Scientist: The target is a DUF1569 domain-containing protein from Chitinophagaceae: MQSLFNSDTYFDTIHRLNKLTPESKPLWGKMNAAQMFAHCKEVFKIPLSDVQQPRVFIGVLLGWMVKSKLYNDSPWRKNLPTSPYFKIIDERDFYIEKLRLTELIAKFYSSGPGWIGKYPHPFFGKFTPEQWGKSMFKHLDHHLKQFGV

The starting design is a 75-residue minibinder: GDYLFYLFFTPEGMKELIEIVKKHPEFLKEVIRRILKRSKETGKSLDEAIKEVGKEPDAVKEFFDILEKEMKKLQ

Folding the sequences together gives this model.
Amino acid sequence: MQSLFNSDTYFDTIHRLNKLTPESKPLWGKMNAAQMFAHCKEVFKIPLSDVQQPRVFIGVLLGWMVKSKLYNDSPWRKNLPTSPYFKIIDERDFYIEKLRLTELIAKFYSSGPGWIGKYPHPFFGKFTPEQWGKSMFKHLDHHLKQFGV
Amino acid sequence: GDYLFYLFFTPEGMKELIEIVKKHPEFLKEVIRRILKRSKETGKSLDEAIKEVGKEPDAVKEFFDILEKEMKKLQ
Repeated sequence: MQSLFNSDTYFDTIHRLNKLTPESKPLWGKMNAAQMFAHCKEVFKIPLSDVQQPRVFIGVLLGWMVKSKLYNDSPWRKNLPTSPYFKIIDERDFYIEKLRLTELIAKFYSSGPGWIGKYPHPFFGKFTPEQWGKSMFKHLDHHLKQFGV
Repeated sequence: GDYLFYLFFTPEGMKELIEIVKKHPEFLKEVIRRILKRSKETGKSLDEAIKEVGKEPDAVKEFFDILEKEMKKLQ
């Protein structure tokens, strides 16, 4: 899995985003491109914030059960449904949402592996800069491929 | 895919994950039992036992089966 901290990967990701237009259609699923941008922003909330929660035993355990699946090359279980709480169903402005997503990707990249990796994940605990970079790219890459880019 | 990113990379998702697990107390009891047994039998710390039990294929499968069931209720 490529890492979003790699400059070639980062700039290629921005280039892929810039290929999309308001008229772009997904190859699968129901989101339009603006809704996909709004959806992708949500996963940047944890790595870009200073939110710390008390270590909950069950959270650490659950973290070990899934940790590698968020950044490895292995395909996801295809029978896991998409959460309705994660679906973007309202009308979204293409250019506003593209700008907002682009800003978060740039902030993640420019903050760098030292800053992003310094705080433990609330459930995973120690999540390496490589694991952060790979997991954020994996999600973006999935949805960019969803739109044929 | 996306559900795991929601559950683990958003504050809202992490809150939902805790509530899901609270609805499945027999799963929670079983994994706690395995952790305590592993730690007692091997002399390993609770942190090491948690890591090992979290990688057990049947425990992982049961957890993903729970996630699938809970997601279907929301459909």

How does it sit on the target?

Colleague: All the structures and binding outcomes here are computed, with no experiment behind them. In the binder's first helix, D2 hydrogen-bonds to target H39, H139 and H143, while F5, F8 and F9 settle among largely nonpolar target side chains. The second helix passes over target I46 and F123. The later helices cover a greasy helical stretch of the target from I58 to V66, and the binder's end reaches the target loop around P81.

Scientist: I'm tempted to drop F9W with E68N from the panel. Would that mean missing a better binder?

Colleague: No, drop it; predicted binding declines. In the template, meaning the best design so far, binder F9 sits among target V43, L70, F127, W132 and M136, and binder E68 forms a salt bridge with target R77. The variant has no reliable placement. Tryptophan may crowd the pocket, and asparagine gives up the bridge's charge.

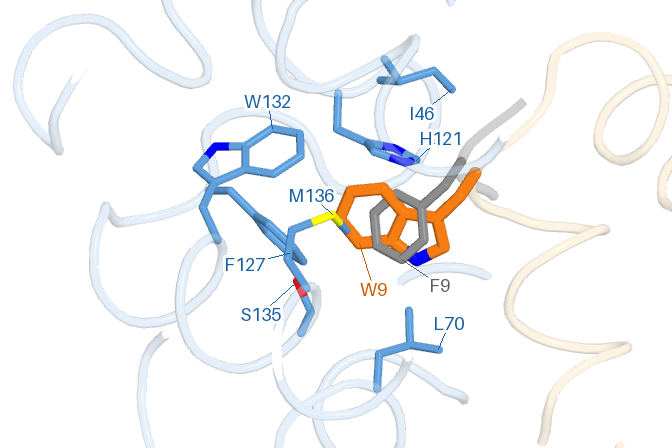
F9W, with the old side chain gray and the new one orange, among target residues in blue, including L70, F127 and W132. Here and below, any dashes link polar atoms that lie close in one sampled model; the description keeps to bonds found in a majority of the models.

Scientist: In the computational model, do E12Y and V60F tighten or loosen the complex?

Colleague: They loosen the modelled complex. Binder E12 pairs with target K45, though close to the like-charged target E42, and binder V60 rests against target M65. The new contacts are uncertain, but losing the salt bridge or forcing a ring beside M65 could be responsible.

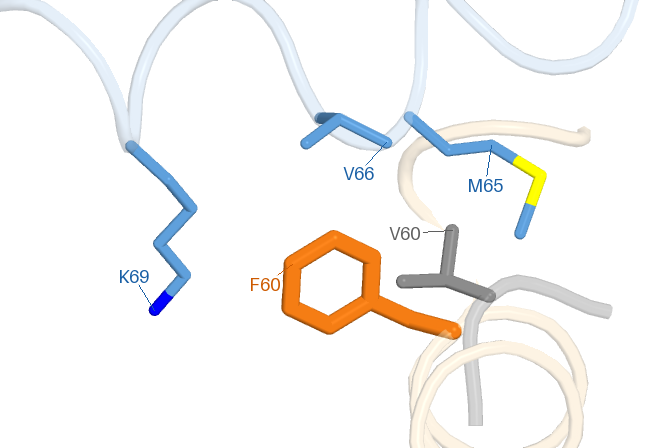
V60F beside target M65, V66 and K69.

Scientist: Do D2H and I18A make the association less stable?

Colleague: Yes, it is predicted to be far less stable, with no dependable pose. Binder D2 offers a compact carboxylate to the target's histidine cluster, a role another histidine probably fills poorly. Binder I18 has no steady target contact, though alanine might weaken the binder's own packing.

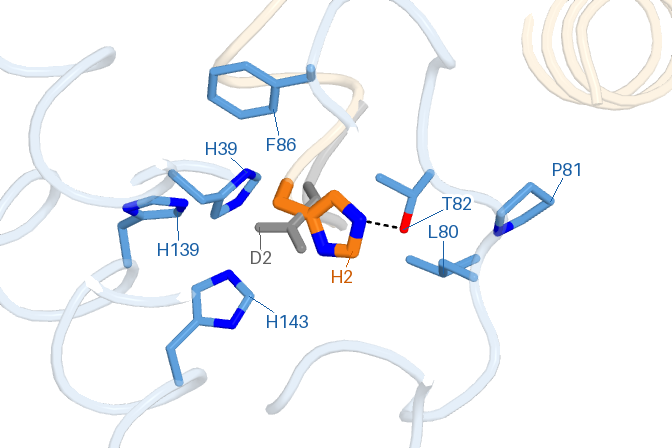
D2H near target H39, H139 and H143.

Scientist: Would I miss a better binder by dropping D2G, F8Y and F9L?

Colleague: No, predicted binding falls sharply, and the variant's position is unclear. Glycine removes the side chain that bonds to the target histidines, and leucine fills less space than binder F9. Tyrosine adds a hydroxyl where binder F8 meets nonpolar target V66, F123 and F124. Any of these could hurt.

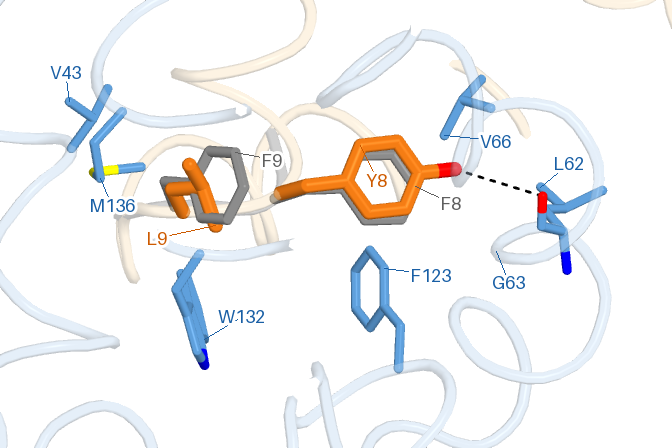
F9L and F8Y among target V43, V66, F123 and W132.

Scientist: Do D2W and I32V tighten or loosen the modelled complex?

Colleague: They loosen it, leaving no trustworthy predicted arrangement. Binder I32 has no lasting target contact in the template, so suspicion falls on the bulky indole replacing aspartate at the target histidines, although the changes aren't separated.

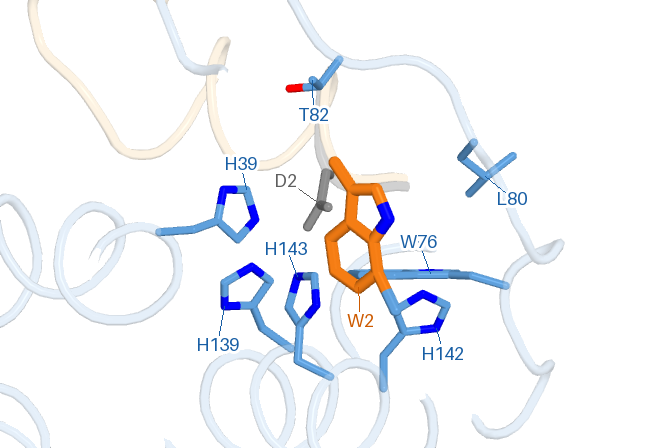
D2W beside target H39, W76, H139 and H143.

Scientist: Is the association less stable with F9I and M14Q?

Colleague: Yes, much less stable in the prediction. Binder M14, in the second helix, lies against target I46, P122 and F123, and glutamine makes that spot polar. Branched isoleucine probably can't reproduce the fit of binder F9's flat ring. Without a credible pose, both remain inferences.

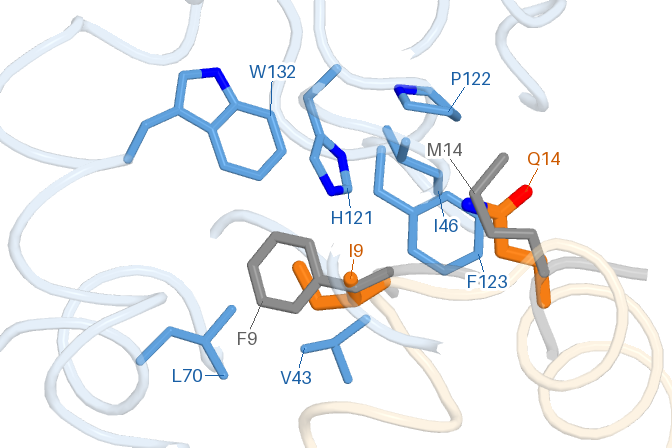
F9I and M14Q near target I46, P122, F123 and W132.

Scientist: I'm inclined to leave out A59V with D65E. Would I lose a better binder?

Colleague: No, binding is expected to decline. In the template's fifth helix, A59 only grazes target M65, and D65 makes no steady contact. The variant can't be placed reliably, and the old contacts don't explain the loss.

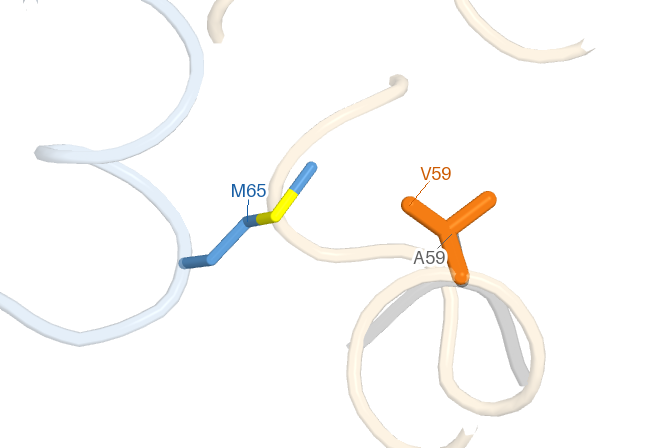
A59V next to target M65.

Scientist: In the model, do E12N, L17F and I50R tighten or loosen the complex?

Colleague: Neither; the modelled complex holds about as well. Binder N12 gives up both the attraction to target K45 and the repulsion from target E42. Binder F17 keeps leucine's contact with target F123 and also reaches I58 and L62. Binder I50 leans on target V60 and L61; arginine retains L61 and hydrogen-bonds to the V60 backbone. Elsewhere, binder K72 gains target P81 and binder Y3 loses target S83. The gains and losses may cancel, and the template stays.

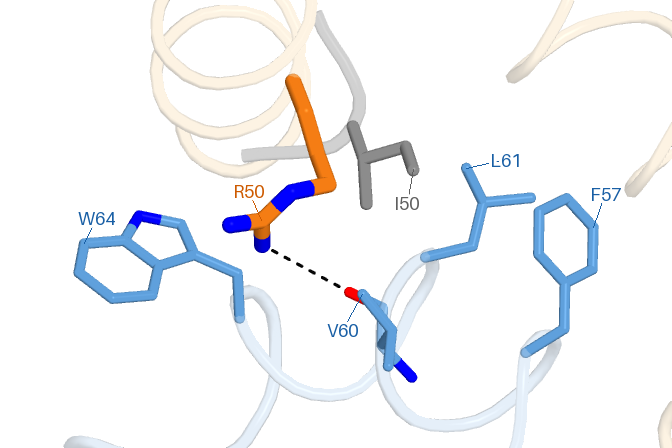
I50R beside target V60, L61 and W64.

Scientist: Do T10K, P11Q and I18Y destabilize the association?

Colleague: Yes, predicted stability drops steeply, and the new contacts are unresolved. Binder T10, in the loop after the first helix, touches target E42, and binder P11 meets target K45 and I46. Lysine might seem a good partner for E42, but this combination shows no benefit. Losing proline may disturb the start of the second helix, or tyrosine may be awkward to accommodate.

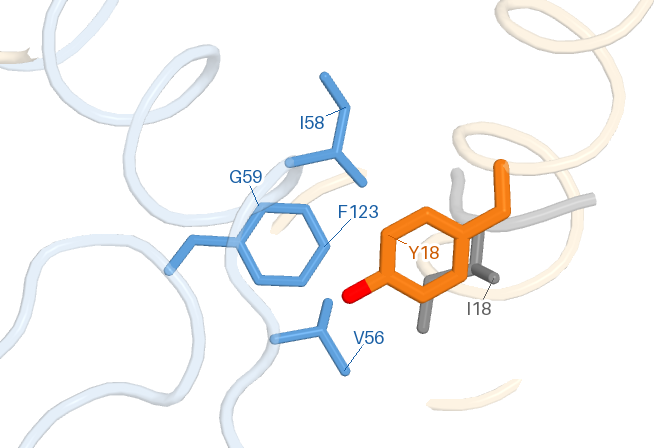
I18Y near target V56, I58 and F123.

Scientist: Suppose I drop F27Y, L28A and K51R. Am I missing a better binder?

Colleague: No, computed binding is weaker. Binder F27, L28 and K51 contact target M65, I58 and W64, respectively. No clear pose emerges, but adding a hydroxyl and trimming a leucine plausibly make a poorer cover for that greasy stretch.

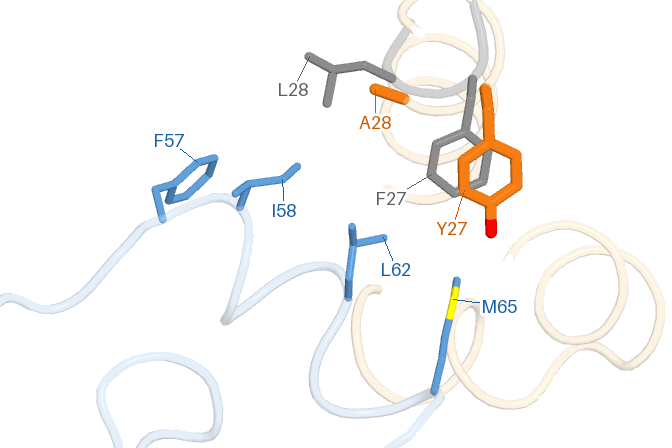
F27Y and L28A facing target I58, L62 and M65.

Scientist: Is the complex tighter or looser with M14Q, K61A and L74H?

Colleague: Looser, in the model. Binder Q14 keeps target F123 but loses methionine's contacts with I46 and P122. Binder H74 keeps target Y85 but loses leucine's contact with P84. Binder position 61 has no steady contact either way, and binder F9 slips away from target S135. Thinner nonpolar packing is a likely cause.

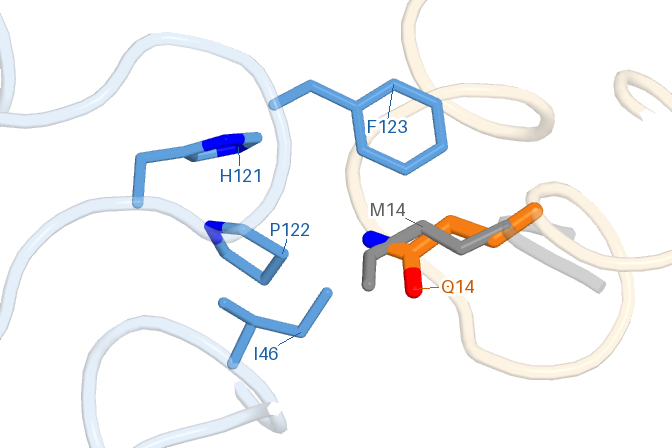
M14Q beside target I46, P122 and F123.

Scientist: Do G54W and F63V make the association less stable?

Colleague: Yes, the predicted loss is large, with no convincing placement. Binder G54 just brushes target W64 and M65, where there may be no room for tryptophan. Binder F63 spans target L62, M65 and V66, so valine could leave a hollow.

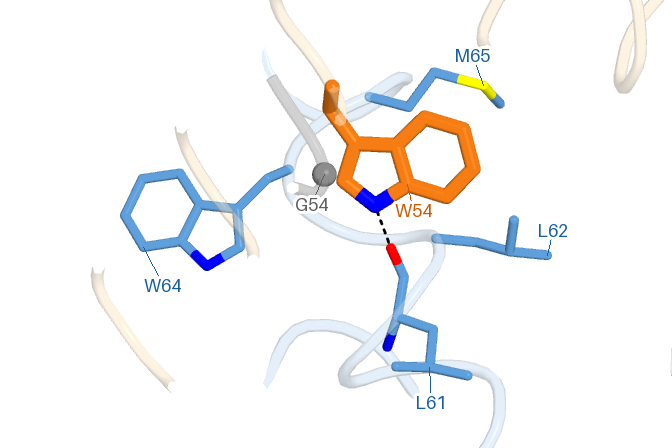
G54W near target L61, W64 and M65.

Scientist: I'm tempted to skip F8L, L67I and E68Q. Would that cost me a better binder?

Colleague: No, predicted binding declines. Binder L8 keeps phenylalanine's contacts, including the backbone hydrogen bond to target H121, and adds target L70. Binder position 67 has no steady contact before or after, while Q68 only skims target R77 where glutamate forms a salt bridge. The lost charge pair or the smaller side chain at binder position 8 may matter, since touching the same neighbours needn't mean fitting them equally well.

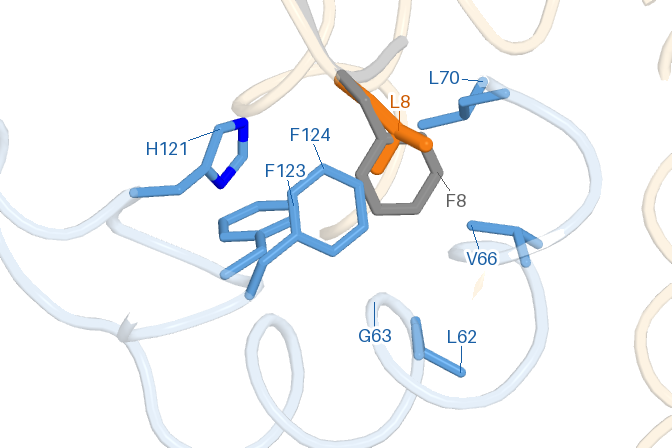
F8L among target V66, L70, F123 and F124.

Scientist: In the model, do A59I, V60I and K72R tighten or loosen the complex?

Colleague: They loosen the modelled complex and leave its geometry in doubt. In the template, binder V60 meets target M65, A59 lightly touches it, and K72 has no steady contact. The variants with V60F and A59V also add bulk here and fare worse, suggesting limited room, though each carries another change.

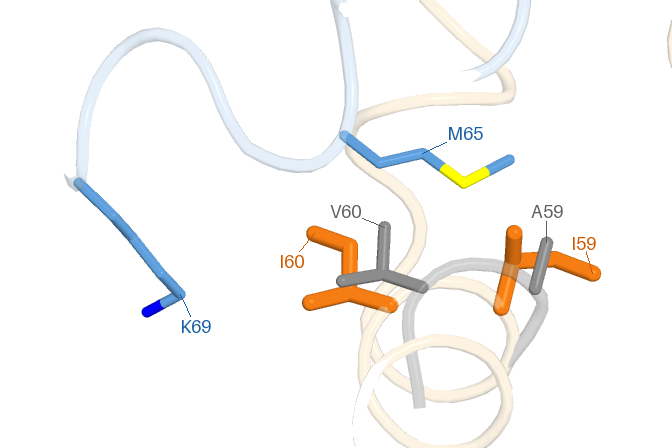
V60I and A59I beside target M65 and K69.

Scientist: Do T10I and I18K make the association less stable?

Colleague: No, it is predicted to become far more stable, and this variant becomes the template. Binder I10 keeps threonine's contact with target E42 and adds V43. Binder K18 reaches target V56, perhaps through its long hydrocarbon stem, where isoleucine has no steady partner. Binder Y3 shifts from target S83 to L80 and P81, while binder E12 loses its salt bridge to target K45. Added nonpolar contact may explain the gain, but neither change can take sole credit.

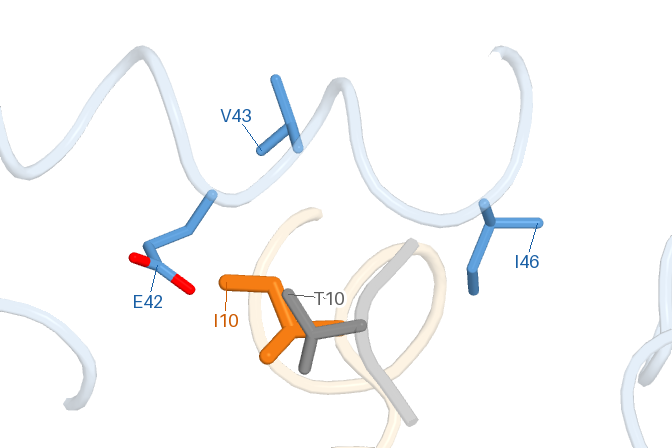
T10I beside target E42, V43 and I46.

Scientist: I'm tempted to drop I10T, V21L and K29E. Would that mean missing a better binder?

Colleague: Yes, keep it; it is predicted to bind better, and all three changes carry forward. Binder L21 holds valine's contacts with target I58 and L62 and extends to F123. Binder T10 gives up target V43, and binder position 29 has no steady contact either way. Binder F5 gains target K138 and F8 now lies against target H121, while binder K18 leaves target V56 and E12 sits near the like-charged target E42. Leucine's reach is a plausible cause, though not an isolated one. Isoleucine at binder position 10 is evidently dispensable in this combination.

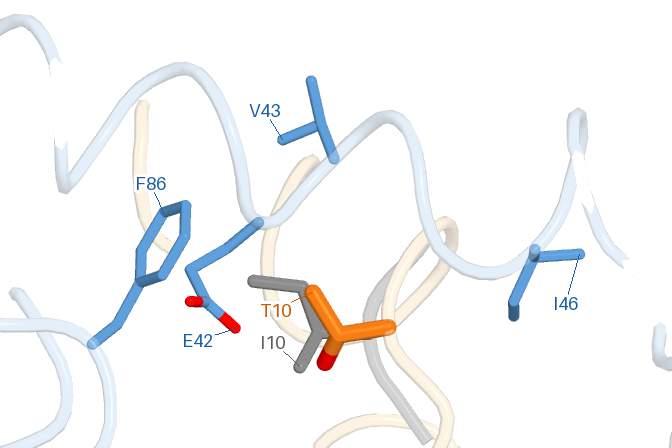
I10T near target E42, V43, I46 and F86.

Scientist: Which design comes out best overall?

Colleague: That variant, which differs from the start by I18K, V21L and K29E. It has a confidently modelled interface and far better predicted binding than the start: GDYLFYLFFTPEGMKELKEILKKHPEFLEEVIRRILKRSKETGKSLDEAIKEVGKEPDAVKEFFDILEKEMKKLQ

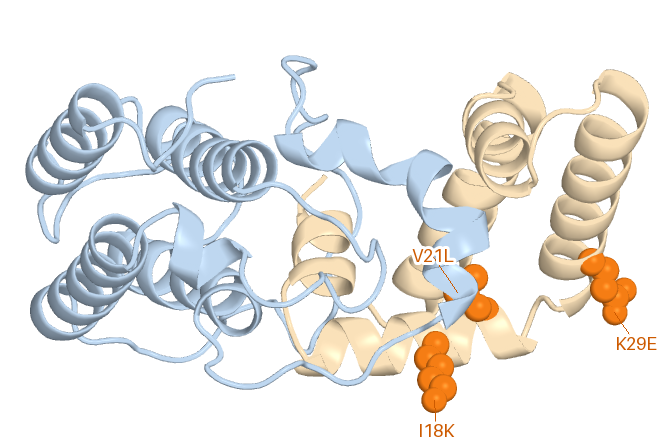
The whole final complex, with the target pale blue, the binder pale orange and the side chains changed by I18K, V21L and K29E as orange spheres.

Scientist: So what does this target want from a binder?

Colleague: The predictions favor a small acidic side chain at binder position 2, facing target H39, H139 and H143, and phenylalanines at binder positions 5, 8 and 9 to fill the neighbouring nonpolar surface. They favor hydrophobic cover from binder M14 and L21 around target F123, and from binder F27, L28 and F63 along the target's I58 to V66 stretch. Binder K18 appears in both improved variants, although the final contacts don't explain its value.

They argue against replacing binder D2, reshaping F9, making M14 polar, shrinking F63, or adding bulk at binder positions 54, 59 and 60 near target M65. Since every variant combines changes, each of these preferences is an inference.